Client: The target is a DNA-binding LacI/PurR family transcriptional regulator from Eubacteriales: MSNNTKNRMTMNQLAKELNISRTTLYNIMHQKGAFSEETEKRVFKALEDYNFRANNNARNLAKHREYKIAFVGFYSMRFKYFFDEIDAGIERALADYEDDGLQIIKKYSDRENPGQQIIDLKELDEQGIENFIVFCYHYEYVYPQIQKLIEKGKNVMLFSRRIPEVQPLCSVGCNDYLSGELMMELLHKFAPEGSRVQLLISEHNHHDNLVVGERLAGFYDALPKSKKRFEILENAWTSPVPEEEKGEIRRVLEERNPDVVLDFVCNLEYAARYLEERGKQNTVLLGYDVYPEIVPYIKNSTIDAVVYQDLSSQSYKAVQLMFEYICYGKRMKQENYYLPLNVVFASNCVYFECSDME

The starting design is a 90-residue minibinder: MVIDKFRGFPPEELPQRFLDYAKEYAKPEDELLDAFDDLLAAVPDGDPEAANILYAVKKVIKLLGSKPTPDEREEVYRDEYRARRKARGL

A model of the two together, with the target as the first chain:
Amino acid sequence: MSNNTKNRMTMNQLAKELNISRTTLYNIMHQKGAFSEETEKRVFKALEDYNFRANNNARNLAKHREYKIAFVGFYSMRFKYFFDEIDAGIERALADYEDDGLQIIKKYSDRENPGQQIIDLKELDEQGIENFIVFCYHYEYVYPQIQKLIEKGKNVMLFSRRIPEVQPLCSVGCNDYLSGELMMELLHKFAPEGSRVQLLISEHNHHDNLVVGERLAGFYDALPKSKKRFEILENAWTSPVPEEEKGEIRRVLEERNPDVVLDFVCNLEYAARYLEERGKQNTVLLGYDVYPEIVPYIKNSTIDAVVYQDLSSQSYKAVQLMFEYICYGKRMKQENYYLPLNVVFASNCVYFECSDME
Amino acid sequence: MVIDKFRGFPPEELPQRFLDYAKEYAKPEDELLDAFDDLLAAVPDGDPEAANILYAVKKVIKLLGSKPTPDEREEVYRDEYRARRKARGL
């Protein structure tokens, strides 16, 4: 028999080896009570030397600690699928870690009500919450409250959207700059030399949407590297009201009749509908995300390709990183955790469709 | 000074004061956005009601401001992407 004793050591045998009671060993292993630093060192060194590991059930019993994480975000009913995917990833992480003491407090405010997100953050802080994952859209109004949490020593992580004024533990999302480079690569691969290219952007400046700004930065940095020359048309103006936005897009596309439409926001449904209604089968249409309203247009190739981000995997990763930090002391290794981006065509669309199975 | 039109007034008065400023002449959107930065500076941090008022004011800027020319827009987009690269340490 080789070195099997170290793999088979029981708590009783280890306690005997250390000349302490089984109860004392159990309490030290599971951080119950107070013991000298010397005694704890002896125990943890022995655990390492014998490769002894408590199973998850023993850890749960010993800890009885609650690790509360607040997920403070926003929603918009226009994009319900987007937030359903985020919630699904949170729920998967909860299912994986609730036996280890993970608890998640969810607070979602209307995107059009940034004041409510400030209230949610303040109320959670007043309730003694120490750990925050923040998904913020209108950052310019909310970030002072996020800074205040950090200054008080709270653990703060940013989800999806970086906030320049804030120094969190980390951010978790996708590489929006790279997604813009991907968009340019798709333009290069799909469009012939000299194509007239219409960009769809929500505003005529980038101050309001950091994601769009990063996408455009990646796109424009990659543009000179293409050996094809493109005519980038002036940007389409979007209305601040959704009903007029549909009309603005249709008017611009009809007036300008571009060869290519690149959607840097969430206007693919309106663009695709227009192109189909007008029989514009040769117009290249590229954009972002997969959601129910555009799936038929991806499948019939009215939309030639989209850049897809896995929101469920992003939210899962955010919760996992925060929990492992607060429960196991695992330090963040990166300022920004970027989950993979995918390119979706008609042929592979089925693998990226939103699921209603839950 | 534009900030003096906003500083020291109750948050509930600021939307009308900004609207009055914006309506005086058909001001360029970039001028209105600069005035909005002064408005933000005049409001105490972390006030939820003020945040919603300021959000509404920014929406009004997009309705009232004259739009930049195509050349001006293209230059802004190019400056934004350069600033984004710099912020990332590229």

Where does it sit?

Consultant: Binder helix 4 lies across the target's P114, G115, I118, I119 and Y141, beside acidic E112, E140 and D208. Helices 3 and 5 add flanking contacts. Every structure and change in binding here is computed, not measured.

Client: The first step swaps P to S at position 48, where the proline rests on target G115, I118 and I119. In what direction, if any, would binding move?

Consultant: Downward, by prediction, with no reliable pose. Small, polar serine probably covers this nonpolar patch less well.

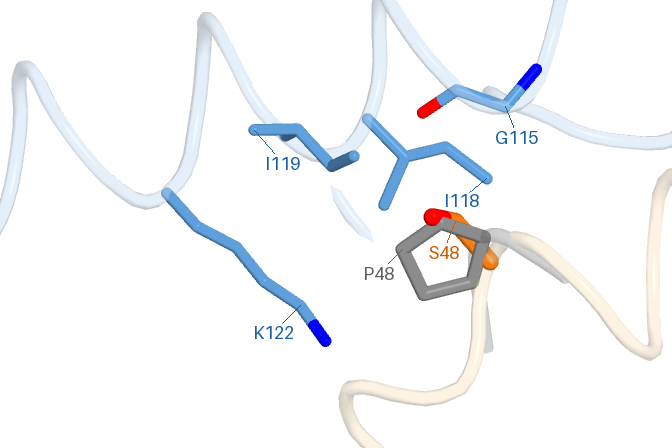
P to S at position 48 near target G115, I118, I119 and K122, with the old side chain gray, the new orange and the target blue. Here and below, any dashes link polar atoms that lie close in one sampled model; the text follows the consensus of the predictions, so the two can differ.

Client: Take N to Y at position 52 and R to D at position 88. The asparagine hydrogen-bonds to target N113 and the G115 backbone; the arginine meets target Y177 and E214. What would you anticipate?

Consultant: A predicted decline, and the placement is uncertain. Tyrosine may not reproduce those hydrogen bonds, and aspartate could repel target E214.

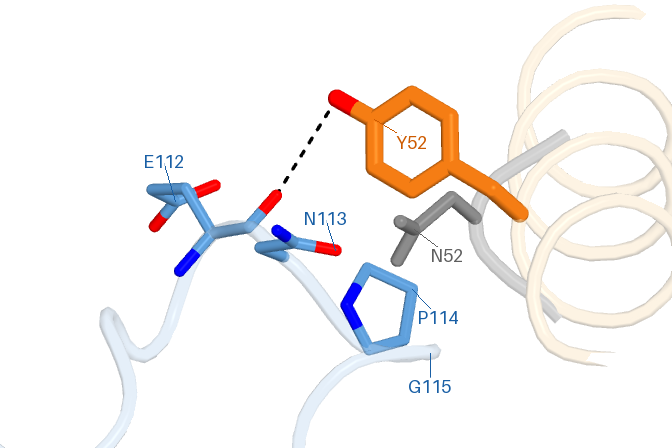
N to Y at position 52, with target E112, N113, P114 and G115.

Client: Would K to P at position 58, with R to A at position 88, hurt the grip? The lysine forms salt bridges with target E140 and D208, the arginine with E214.

Consultant: Yes, it should weaken binding. No dependable pose emerges, but both charges go, and proline may distort helix 4.

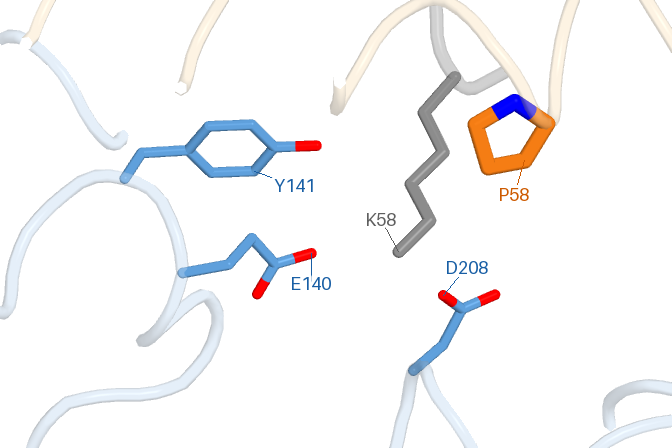
K to P at position 58, with target E140, Y141 and D208.

Client: Next come L to W at position 40, Y to N at position 55 and R to I at position 85. On the target, the leucine touches Y141, the tyrosine E112, P114, H138 and Y141, and the arginine D221. Which way would binding move?

Consultant: Downward in the prediction, without a clear pose. Losing the well-connected tyrosine is a plausible cause, though any of the three could contribute.

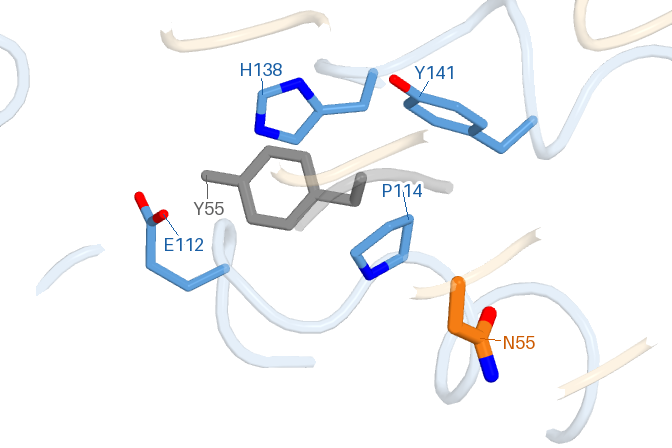
Y to N at position 55, with target E112, P114, H138 and Y141.

Client: What would you expect from D to E at position 38, V to A at position 57 and P to F at position 68? None has a steady target contact.

Consultant: A predicted improvement, making this the baseline that later swaps build on. The new residues also lack steady contacts, but the binder shifts. Its D45 leaves target P144 and gains a backbone hydrogen bond to K148, while its F36 and L40 leave target Y141. These contacts don't readily explain the gain.

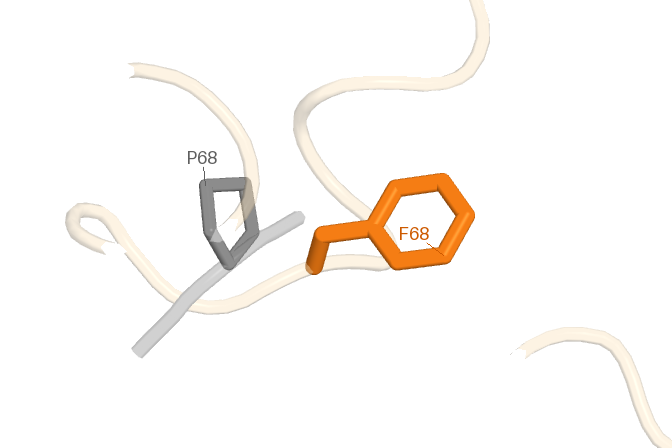
P to F at binder position 68.

Client: Would D to E at position 45 and P to W at position 48 hurt? The aspartate holds target K148 by backbone and charge; the proline still covers target G115, I118 and I119.

Consultant: Yes, predicted binding weakens greatly, leaving no trustworthy pose. Tryptophan may be too bulky there, and the longer glutamate may disturb the salt bridge.

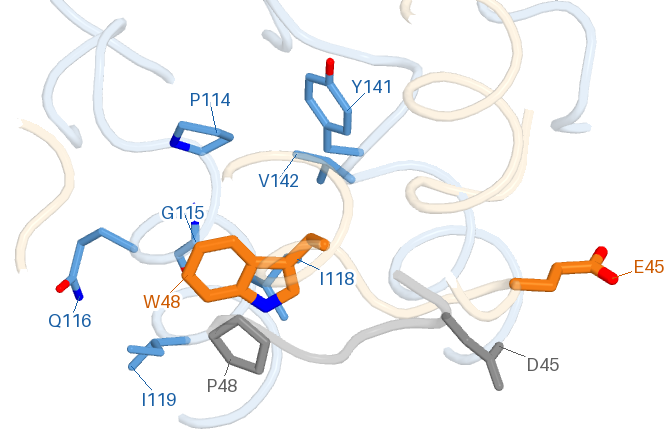
P to W at position 48 and D to E at position 45, with target residues including G115, I118 and I119.

Client: Consider A to F at position 51 and E to N at position 80. The alanine grazes target P114, G115, I118 and Y141; the glutamate sits near the target's like-charged E140. Where would binding go?

Consultant: Sharply downward, as modelled, with the pose unresolved. Removing a repulsion ought to help, so I suspect phenylalanine crowds a tight space.

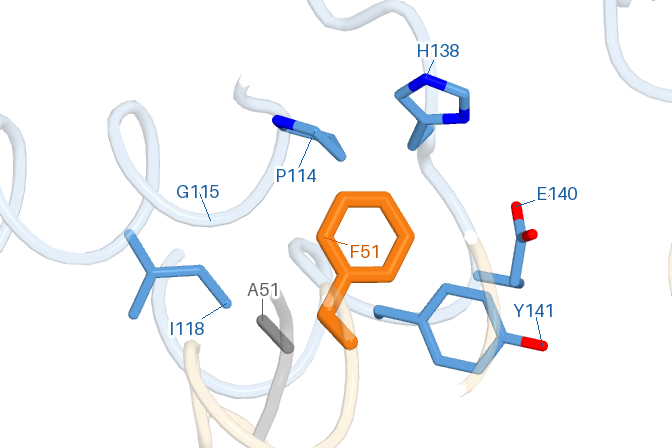
A to F at position 51, with target residues including P114, G115, I118 and Y141.

Client: What do you anticipate from E to A at position 31, K to E at position 62 and Y to K at position 81? Only K62 has a steady partner, target D208.

Consultant: A computed decline. The placement is unsure, but in this baseline glutamate could turn that salt bridge into repulsion.

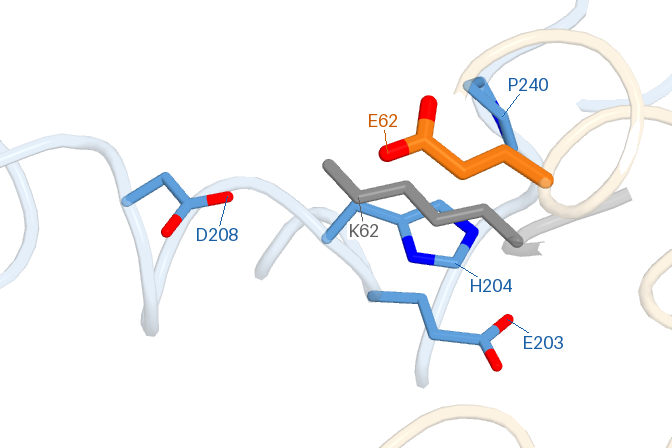
K to E at position 62, with target E203, H204, D208 and P240.

Client: Would Y to S at position 55 alone loosen the grip? The tyrosine hydrogen-bonds to target E112 and H138 and lies against P114 and Y141.

Consultant: Yes, severely, the prediction says, and no convincing pose remains. Serine keeps a hydroxyl but probably lacks the ring's reach and packing surface.

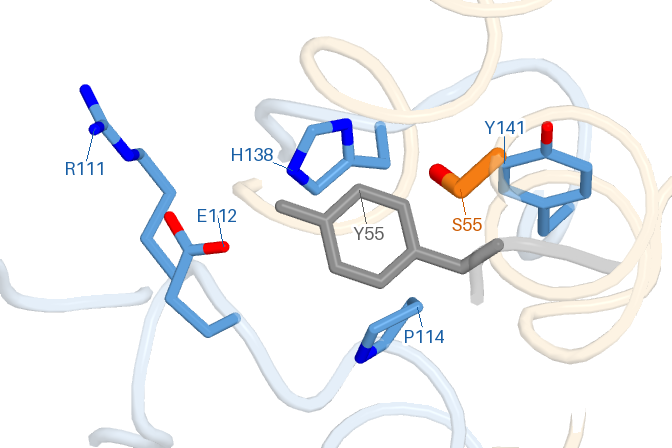
Y to S at position 55, with target R111, E112, P114, H138 and Y141.

Client: This step pairs V to I at position 2 with E to A at position 31, neither in steady contact with the target. In what direction would binding move?

Consultant: Upward, by prediction, so both join the baseline. Neither gains a partner, but the pose shifts: binder Y77 meets target E203, and binder D45 trades its backbone bond to target K148 for contact with P144. Why that helps is unclear.

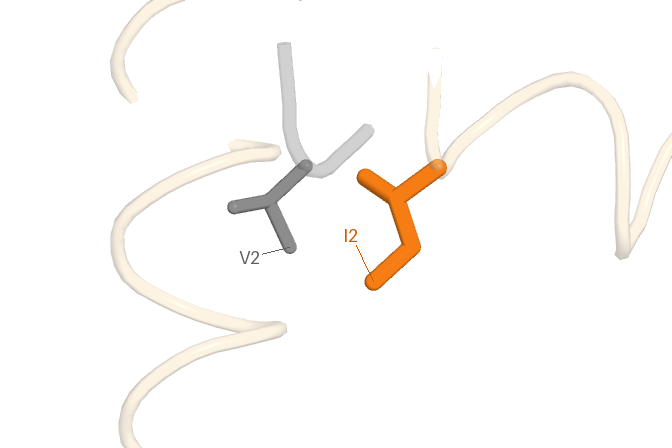
V to I at binder position 2.

Client: What would you expect of D to N at position 47 with R to Y at position 84? The aspartate brushes target I118, and the arginine leans on target E140.

Consultant: A large predicted decline, with no settled pose. Losing a positive charge beside that acid may matter, as may altering the loop before helix 4.

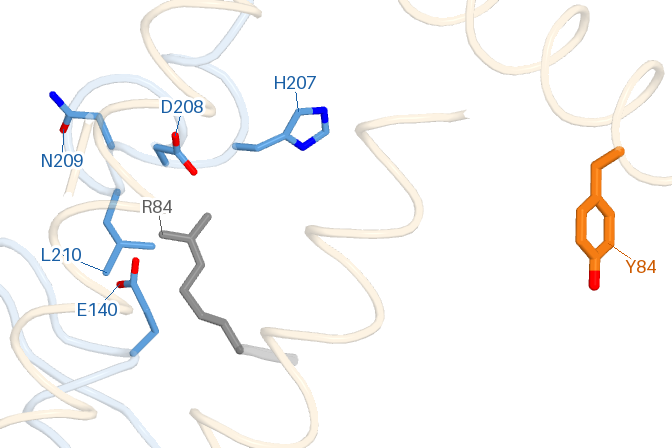
R to Y at position 84, with target residues including E140, H207 and D208.

Client: Would K to E at position 58 hurt? The lysine currently forms a salt bridge with target D208.

Consultant: Yes, it should weaken binding. The glutamate hydrogen-bonds to target Y141 but sits near acidic E140 and D208, and binder A51 and E80 lose contacts with Y141 as the pose shifts. Those costs probably outweigh the new bond here.

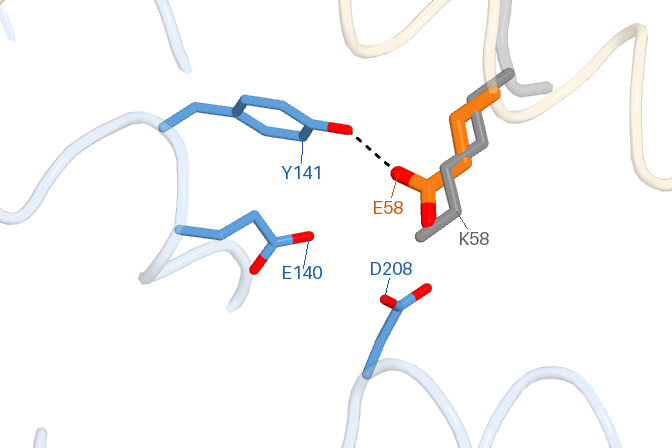
K to E at position 58, with target E140, Y141 and D208.

Client: Which way would P to M at position 44 move binding? This proline has no lasting target contact.

Consultant: Upward, as computed, and it enters the baseline. Methionine settles against target Y143 and P144, probably adding useful nonpolar packing. In the shifted pose, binder V43, D45 and L63 engage target Y141, K148 and P240 respectively. Binder K58 and R73 lose their salt bridges to target D208 and E203.

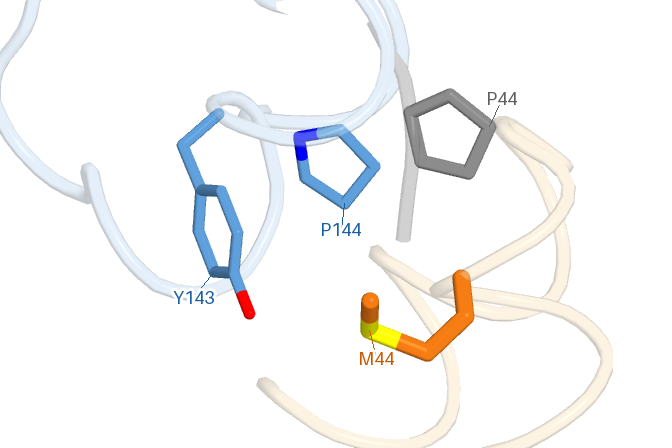
P to M at position 44, with target Y143 and P144.

Client: What would you anticipate from K to E at both positions 58 and 62? The lysines now only skim target Y141 and E203, respectively.

Consultant: A predicted improvement, and both are kept. Binder E58 lies against target Y141 and hydrogen-bonds to it, while binder E62 and P70 meet target P240 and W237. Each swap appears in an earlier losing step, where its lysine pairs with target D208. With those bridges already gone, reversing the charges may cost less, though the pairing itself could also matter.

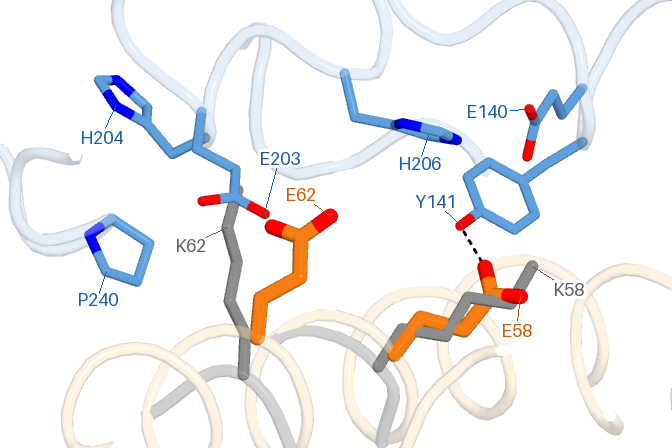
K to E at positions 58 and 62, with target residues including Y141, E203 and P240.

Client: Would N to I at position 52, Y to F at position 55 and L to Y at position 63 hurt? The asparagine hydrogen-bonds to target N113 and G115, the tyrosine to target E112, and the leucine touches target P240.

Consultant: Yes, modelled binding falls steeply, without a credible pose. Isoleucine and phenylalanine cannot make those side-chain hydrogen bonds, a likely cause, but added bulk at 63 could share the blame.

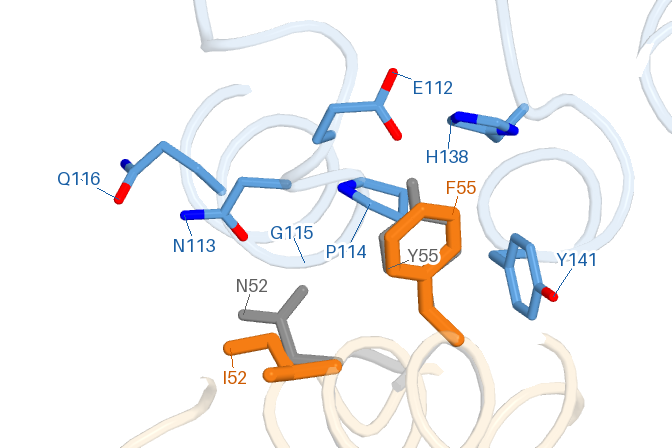
Y to F at position 55 and N to I at position 52, with target residues including E112, N113 and G115.

Client: Where would A to W at position 51 and P to I at position 70 take binding? The alanine lightly touches target P114, G115, I118 and Y141; the proline rests on target W237.

Consultant: Far downward, by prediction, with the placement in doubt. Like phenylalanine, tryptophan probably lacks room, although neither is tried alone.

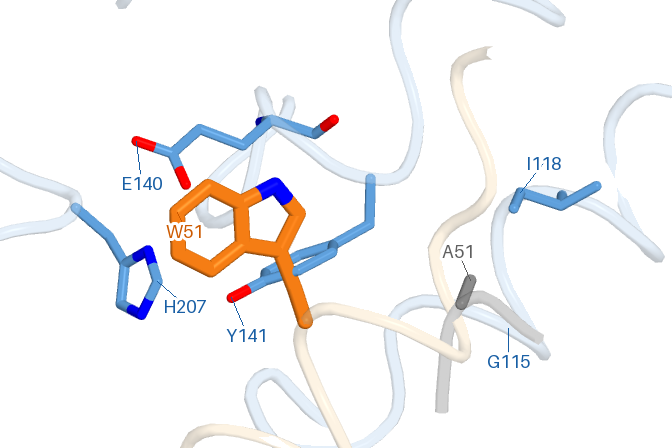
A to W at position 51, with target residues including G115, I118 and Y141.

Client: Which design comes out best?

Consultant: The baseline carrying I2, A31, E38, M44, A57, E58, E62 and F68, predicted to bind far better than the start: MIIDKFRGFPPEELPQRFLDYAKEYAKPEDALLDAFDELLAAVMDGDPEAANILYAAEKVIELLGSKFTPDEREEVYRDEYRARRKARGL

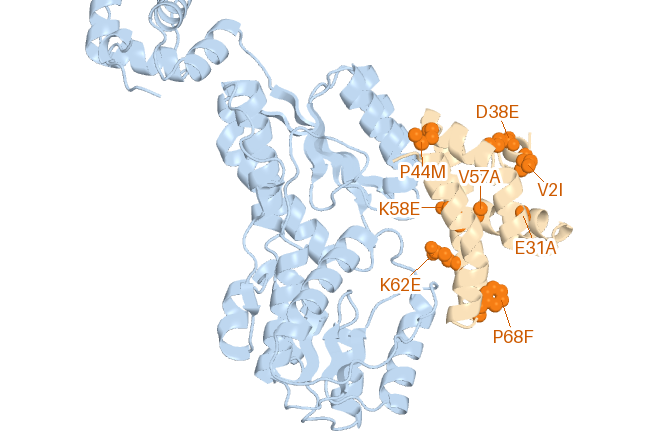
The final complex, with the target pale blue, the binder pale orange and side chains that differ from the start as orange spheres.

Client: So what does this target want from a binder?

Consultant: The predictions favor a close-fitting helix 4: proline at 48 against target G115, I118 and I119, a small residue at 51, asparagine at 52 for target N113 and G115, and tyrosine at 55, offering both a ring and a hydrogen bond to target E112. Around that core, they favor methionine at 44 on target Y143 and P144, and retain nonpolar L63 and P70 against target P240 and W237.

They argue against serine at 48 or 55 and, less cleanly because the swaps come in groups, against large rings at 48, 51 or 52, proline at 58, and stripping the core's hydrogen bonds. Charge depends on the pose: glutamates at 58 and 62 are favored together, in a baseline whose lysines no longer pair with target D208.